Antibody Fv variants against a DUF995 domain-containing protein

An aspartate in a short loop between two strands marked the binding site on the target, a DUF995 domain-containing protein. None of these antibodies was made or assayed, so all structures and outcomes are predictions.

Target sequence: MFRFAMMAVLMPAMAGAVDWQWADGPAISAALRDQSLIYDNATQSFFASGRTVYDAGEASWGYWAVRGDQYCSQWPPSDGWDCYDVMVKPGKIRFIGVDGSMTDGMVIE

Starting Fv: VH: QVQLVQSGAEVKKPGASVKVSCKAFGYTFTDYAIHWVRQAPGQGLEWVGWILAGVGRTRYAQKFQGRVTMTRDTSISTAYMELSRLRSDDTAVYYCARIPDDPDISALLYWGQGTMVTVSS VL: DIQMTQSPSSVSASVGDRVTIACQASQSVSDFLNWYQQRPGKAPQLLIYKVSSLQSGVPSRFSGSGSGTDFTLTINSLQPEDFATYYCQQSYNSPVTFGGGTKLEIK

In silico complex, binder last:
């Protein structure tokens, strides 16, 4: 009767907390709006207005938007929008570029 | 020092499949994508796709959808590209490649030595 | 898909010449434009990334310029080791695409 089933009951939250999950458009918006991320040598804040600021010693201001299931940003004077697939897990956000590059940020707040 | 070492040359008949390997050295394999690029004799470079070595997610050029499968074995830091239903115009050198450490640099910096795949009837 | 068109497909030149290779994208690729050099029988080598940034170890006689859809690789004062095939490549949109190549031959 009694098996490893008790061990499985203790796992659910830990298993979900360890793995990266793919984020859709609404999940990206919820994860980033009015949040700040820390990277290795920089911070980035995402404002509900669609503005974003990247600070690596000097602040750079740009724009961000969710387009379909992607995070996109524009950094003047460049007029191009750069779009990323997004994965999330508790306290962390991963941006995946067209080339498969991965950039991880930790949520500060 | 990042190094990508590929499997040896293959000769196949039309309709067969081929599986090329790419073993990674000198970095954390699961932190980067492995790209696959091919070059037919006397021709240019053609992107086949990439695999995220960590999670196994793939992107394929539409031309190869349905015929290419990219996989990896994280325990031996090795990526694979399998191409099925081979035809003579699949004859090419197949390269694996990786981007630089800086994620803001979207270029293929590290290249394997190439694997010649010859499809002949 | 973004198509990358290189011109010319081949060029003959002498040591010491200045050579210019053009690359045109079918739509804007912003600054996601790279150049590769490939010597016969070898894998491609990254030469220039982000339009104009020279990869480590690349001689200063190589330069890149352009923006959006029109890009140029320039080689000042050709050397014997520069006779190779050159490819442009965009990484702005999936799928990643290459130009058709420009073969630089000794005159």
């Amino acid at each position: 009767m009694f098996r490893f089933a008790m061990m499985a009951v203790l796992m659910p939250a830990m298993a979900g907390a360890v793995d990266w999950q793919w984020a859709d458009g609404p999940a990206i918006s919820a994860a980033l709006r009015d949040q700040s991320l820390i990277y290795d040598n920089a911070t980035q804040s995402f404002f509900a207005s669609g503005r974003t600021v990247y600070d690596a010693g000097e602040a750079s201001w740009g724009y961000w938007a969710v387009r379909g299931d992607q995070y996109c940003s524009q950094w003047p004077p460049s007029d191009g929008w750069d779009c990323y697939d997004v994965m999330v897990k508790p306290g962390k956000i991963r941006f995946i570029g067209v080339d498969g590059s991965m950039t991880d940020g930790m949520v500060i707040e | 020092q990042v190094q990508l070492v590929q499997s040896g040359a293959e000769v196949k008949k039309p309709g067969a499949s081929v599986k090329v390997s790419c073993k990674a050295f000198g970095y954390t394999f699961t932190d980067y994508a492995i790209h696959w690029v091919r070059q037919a004799p006397g021709q240019g470079l053609e992107w086949v796709g990439w695999i995220l070595a960590g999670v196994g997610r793939t992107r394929y050029a539409q031309k190869f959808q349905g015929r290419v499968t990219m996989t990896r074995d994280t325990s031996i830091s090795t990526a694979y590209m399998e191409l099925s239903r081979l035809r003579s115009d699949d004859t090419a050198v197949y390269y694996c490649a990786r981007i630089p450490d800086d994620p803001d640099i979207s270029a293929l910096l590290y290249w394997g030595q190439g694997t010649m795949v010859t499809v002949s009837s | 898909d973004i198509q990358m068109t290189q011109s010319p497909s081949s060029v003959s030149a002498s040591v010491g010449d200045r050579v210019t290779i053009a690359c045109q994208a079918s739509q804007s690729v912003s600054d996601f434009l790279n150049w590769y050099q490939q010597r016969p029988g070898k894998a491609p080598q990254l030469l220039i990334y982000k339009v104009s940034s020279l990869q480590s170890g690349v001689p200063s006689r190589f330069s890149g310029s352009g923006s959006g859809t029109d890009f140029t690789l320039t080689i000042n004062s050709l050397q014997p080791e520069d006779f190779a095939t050159y490819y442009c490549q965009q990484s702005y949109n999936s799928p990643v695409t290459f130009g058709g190549g420009t073969k630089l031959e000794i005159k």

Numbering is sequential along each chain, rather than by an antibody scheme. In the starting model, that aspartate, target Asp99, lay against heavy-chain His35, Trp50 and Ile99 and hydrogen-bonded to heavy-chain Ser106. Each variant was built on and compared with the template, meaning the best design so far.

Under heavy-chain Y32V with P103S, interaction with the target was predicted to be strongly disfavoured. Tyr32 in CDR-H1 had only grazed target Met102, and Pro103 in CDR-H3 had brushed target Ser101, Met102 and Thr103. The variant could not be placed reliably on the target. Such faint contacts did not explain the loss, and neither change was tried alone.

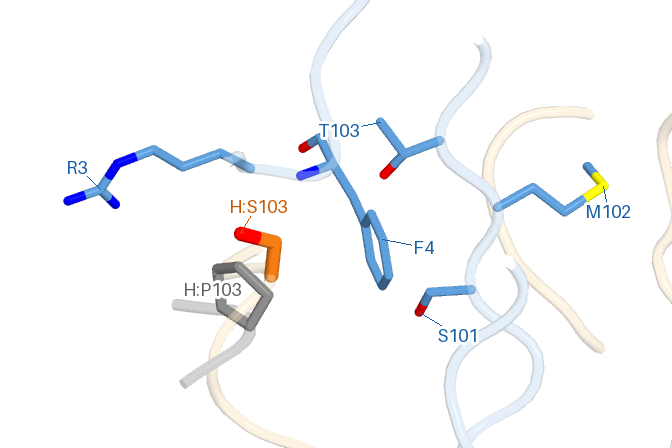
Heavy-chain P103S near target Ser101, Met102 and Thr103, with the old side chain gray, the new one orange and target residues blue. These views use one predicted model apiece and draw its polar contacts as dashes; the text goes by what most predictions agree on, which may be fewer bonds.

The heavy-chain I99T variant's predicted affinity decreased sharply. Ile99 in CDR-H3 had rested against target Asp99 and Ser101, and with threonine no dependable binding mode emerged. A smaller, more polar side chain probably covered this part of the loop less well.

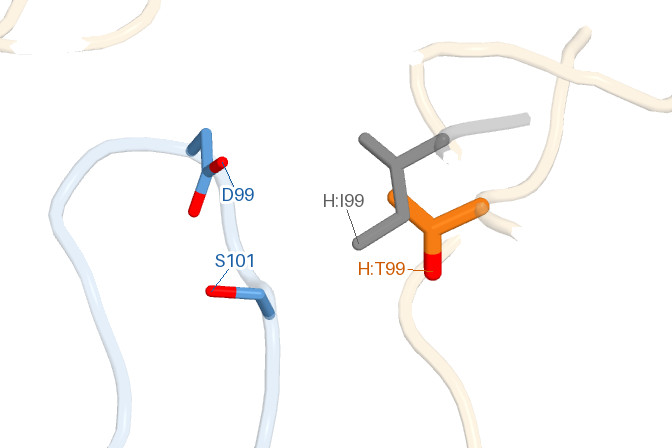
Heavy-chain I99T beside target Asp99 and Ser101.

The heavy-chain pair W50Y and P103L was predicted to underperform the template by a wide margin. Trp50 in CDR-H2 had hydrogen-bonded to the backbone of target Val98 while covering target Asp99 and Gly100. The variant's placement was uncertain. Tyrosine may have been unable to reproduce the indole's breadth and donor position, although the change at heavy-chain Pro103 could also have been responsible.

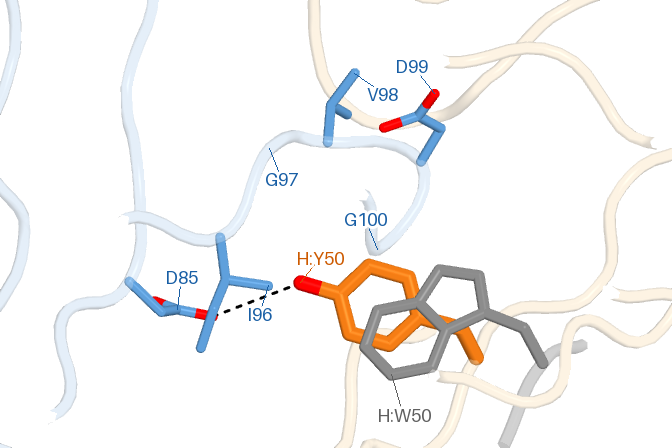
Heavy-chain W50Y with target Asp85 and the stretch from Ile96 to Gly100.

With heavy-chain H35R, the modelled interaction was heavily disfavoured. His35 in CDR-H1 had pressed against target Asp99 and hydrogen-bonded to its backbone, whereas arginine gave no trustworthy complex. A positive charge might seem to suit an aspartate, but the long side chain probably did not fit where the compact ring had reached the backbone.

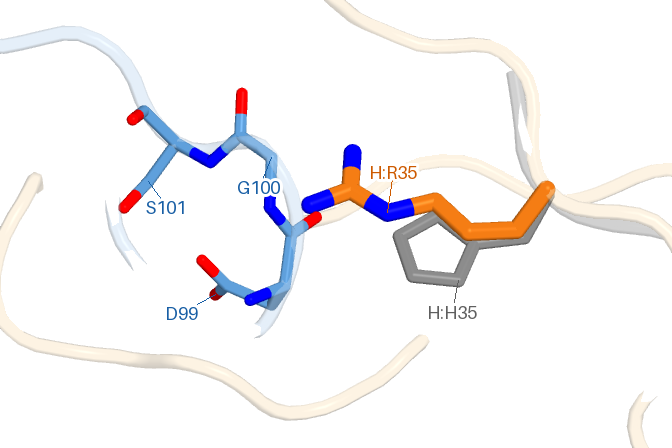
Heavy-chain H35R laid onto the earlier design's pose, with target Asp99, Gly100 and Ser101.

The heavy-chain G54D variant's computed affinity increased greatly. Gly54 in CDR-H2 had made no lasting contact, but aspartate formed a salt bridge with target Arg94. Neighbouring heavy-chain Val55 also settled against target Trp20. Pairing opposite charges at an unused position likely drove the gain, and this variant became the template.

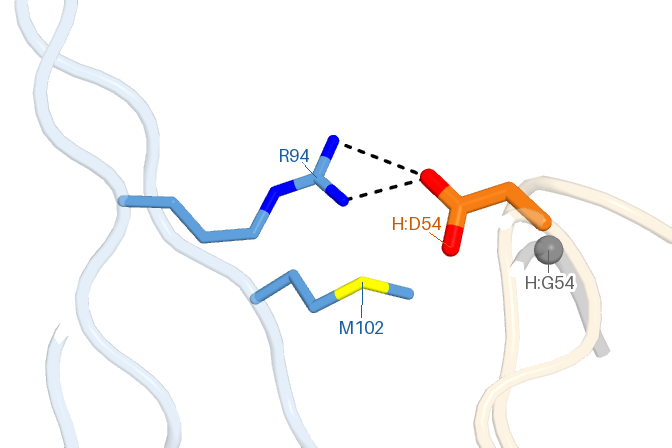
Heavy-chain G54D with target Arg94 and Met102.

Set against this new template, heavy-chain L52D with R57M fell far short in the predictions. Leu52 had lain across target Ile96, Gly100 and Met102, while Arg57, also in CDR-H2, had leaned on target Trp22. No reliable arrangement remained. Placing a carboxylate on a nonpolar patch was a plausible cause, though the two changes were not separated.

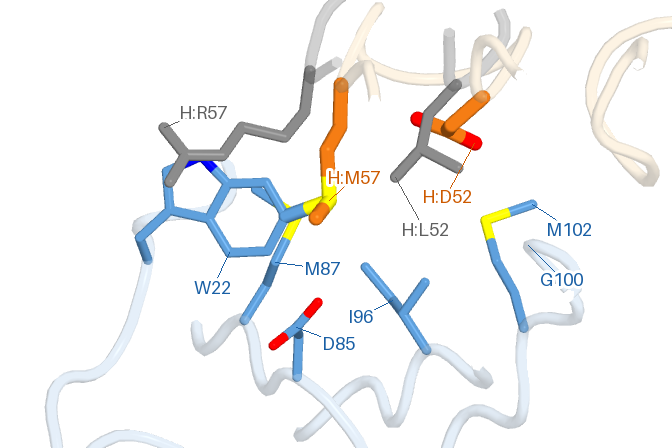
Heavy-chain L52D and R57M with target Trp22, Ile96, Gly100 and Met102.

Under heavy-chain D54W with light-chain S91F, binding was predicted to be strongly disfavoured. The tryptophan lay against target Trp20, Met87 and Arg94 but gave up the salt bridge. In CDR-L3, Ser91 had skimmed target Val98, and phenylalanine reached target Asp99. The Fv shifted, parting heavy-chain Trp50 from target Asp99 and heavy-chain Val55 from target Trp20. The added aromatic contacts apparently could not offset the lost charge pair and the displacement.

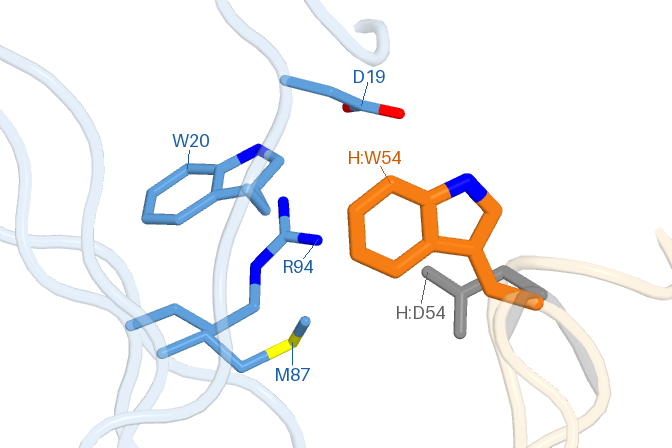
Heavy-chain D54W with target Trp20, Met87 and Arg94, the old binder laid onto the new pose.

The heavy-chain R59H variant's expected affinity decreased. Arg59 in CDR-H2 had formed a salt bridge with target Asp85, whereas histidine kept no consistent contact. Being shorter and mostly neutral, it probably lacked both the reach and the charge.

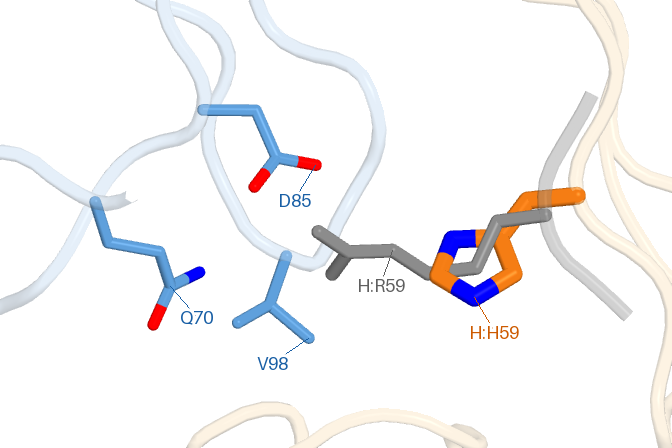
Heavy-chain R59H with target Gln70, Asp85 and Val98.

Heavy-chain W50S was computed to rank far below the template. Trp50 had covered target Ile96, Asp99 and Gly100 and bonded to the backbone of target Val98. With serine, the complex could not be modelled with confidence. This single change suggested that the large ring and its hydrogen bond mattered in their own right.

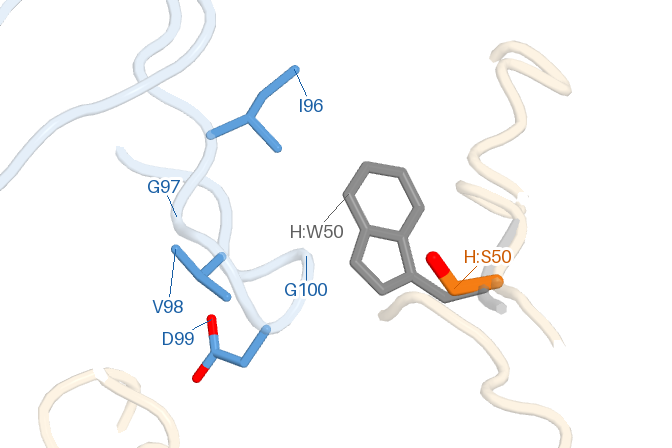
Heavy-chain W50S laid onto the earlier design's pose, with target Ile96 through Gly100.

With heavy-chain V55Y, the predicted interaction was essentially unaffected. Val55 in CDR-H2 had touched target Trp20 and Met87, while tyrosine lay on target Met87 and Met102 and hydrogen-bonded to target Arg94. Heavy-chain Leu52 gained contact with target Trp22, heavy-chain Arg57 a salt bridge with target Asp85, and light-chain Tyr92 a bond to the backbone of target Gly80. However, heavy-chain Asp54 lost its salt bridge with target Arg94. The gains and losses seemed to cancel, and the template kept valine.

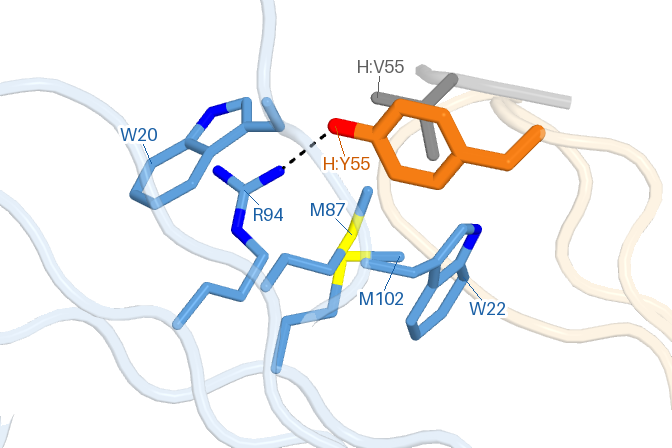
Heavy-chain V55Y with target Trp20, Met87, Arg94 and Met102.

The heavy-chain R59Y variant's modelled affinity fell. The salt bridge to target Asp85 disappeared, and tyrosine found no stable contact in its place. As with histidine, a polar ring appeared to be a poor substitute for a long, positively charged side chain.

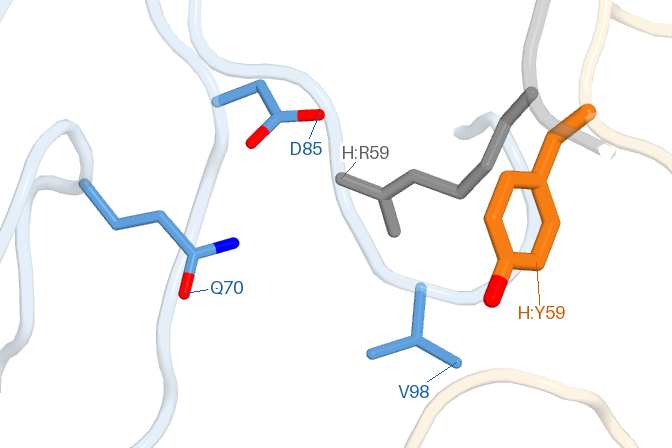
Heavy-chain R59Y with target Gln70, Asp85 and Val98.

The heavy-chain pair R57K and I99A was predicted to underperform the template. Lysine preserved arginine's contact with target Trp22 and added a salt bridge to target Asp85, but alanine lost isoleucine's hold on target Asp99 and Ser101. Given I99T, the lost packing was the likelier cause, though the contacts did not establish why this drop was milder.

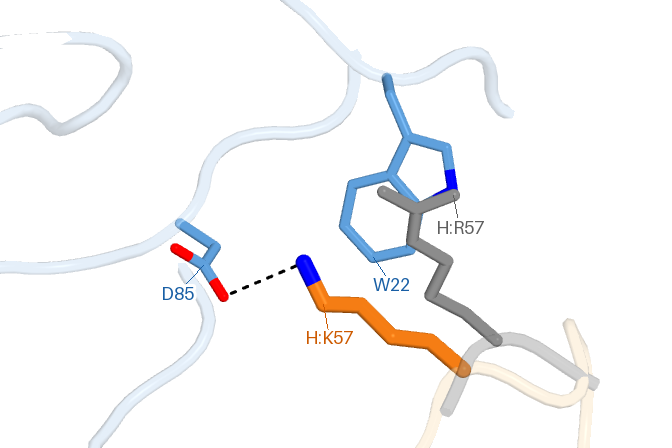
Heavy-chain R57K with target Trp22 and Asp85.

Under light-chain S91M with S94Y, interaction with the target was predicted to be strongly favoured. Both CDR-L3 serines had only grazed target Val98. Met91 now rested on target Asp99, while Tyr94 covered target Val98 and hydrogen-bonded to target Asp85 and the backbone of target Gly97. Heavy-chain Trp50 lost its contact with target Asp99. The larger side chains probably filled vacant space around the loop, though neither could be credited alone. Both were carried into the template.

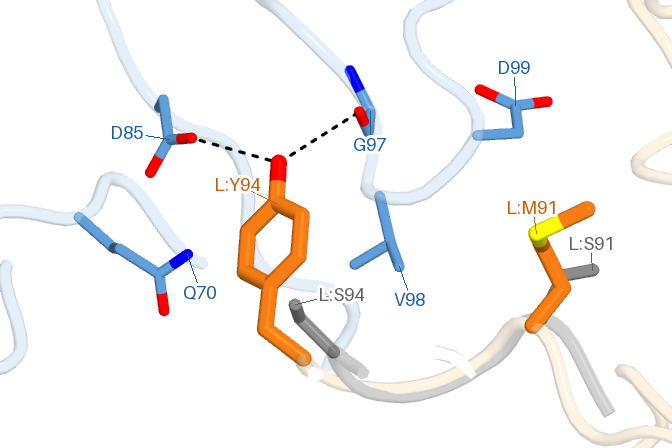
Light-chain S91M and S94Y with target Asp85, Gly97, Val98 and Asp99.

For heavy-chain V55Y with R57V, computed affinity decreased. Val55 had contacted target Trp20 and Met87, whereas tyrosine this time lay against target Asp19 and Trp20. Valine at position 57 retained arginine's packing against target Trp22 and Met87 but lost its hydrogen bond to the backbone of target Trp20. V55Y alone had been neutral on the previous template, and the contacts did not settle whether one change or their combination was at fault.

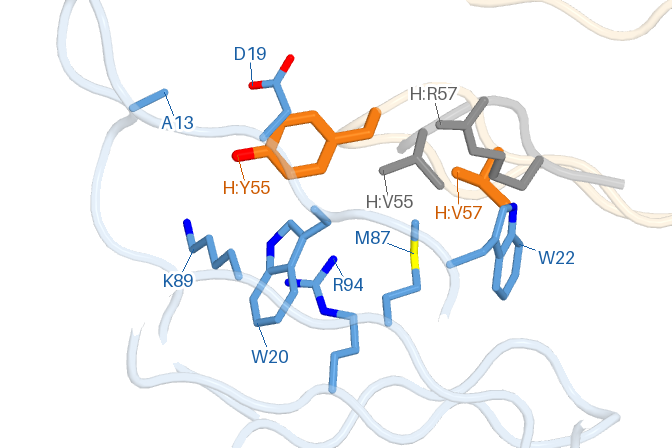
Heavy-chain V55Y and R57V with target Asp19, Trp20, Trp22 and Met87.

Heavy-chain R57A was predicted to outperform the template. Alanine also gave up the bond to the backbone of target Trp20 while staying against target Trp22 and Met87, so that bond appeared dispensable. A methyl group may have suited this nonpolar patch without the cost of confining a long, charged side chain, although no added contact accounted for the gain. The change was kept.

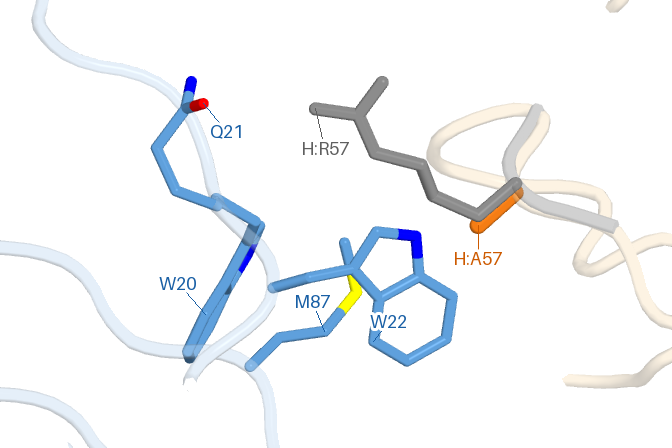
Heavy-chain R57A with target Trp20, Gln21, Trp22 and Met87.

The best design overall carried heavy-chain G54D and R57A with light-chain S91M and S94Y. It was predicted to bind far better than the start, and its interface was modelled with confidence.

Final Fv: VH: QVQLVQSGAEVKKPGASVKVSCKAFGYTFTDYAIHWVRQAPGQGLEWVGWILADVGATRYAQKFQGRVTMTRDTSISTAYMELSRLRSDDTAVYYCARIPDDPDISALLYWGQGTMVTVSS VL: DIQMTQSPSSVSASVGDRVTIACQASQSVSDFLNWYQQRPGKAPQLLIYKVSSLQSGVPSRFSGSGSGTDFTLTINSLQPEDFATYYCQQMYNYPVTFGGGTKLEIK

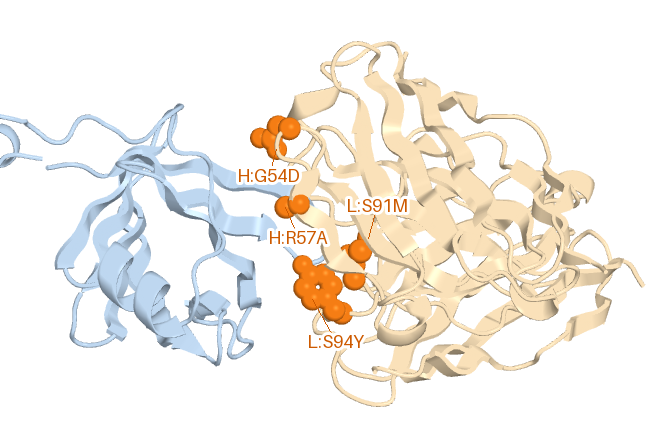
The whole final complex, with the target pale blue, the binder pale orange and side chains that differ from the start as orange spheres.

The predictions favoured a binder that enclosed the target loop at Val98 and Asp99 from both chains. On the heavy-chain side, this meant a compact hydrogen-bonding ring at His35, a broad indole at Trp50 and nonpolar bulk at Leu52 and Ile99. On the light-chain side, it meant flexible, nonpolar Met91 together with Tyr94, which supplied both packing and hydrogen bonds. Around that core, the models preferred acidic heavy-chain Asp54 opposite target Arg94, basic heavy-chain Arg59 opposite target Asp85, and small heavy-chain Ala57 against target Trp22 and Met87.

In the heavy chain, the predictions argued against shrinking positions 50 or 99, putting arginine at 35, or replacing Arg59 with a ring, and tyrosine at 55 offered no advantage. On the weaker evidence of paired changes, they also discouraged an acid at heavy-chain position 52, tryptophan at 54 and replacement of heavy-chain Pro103.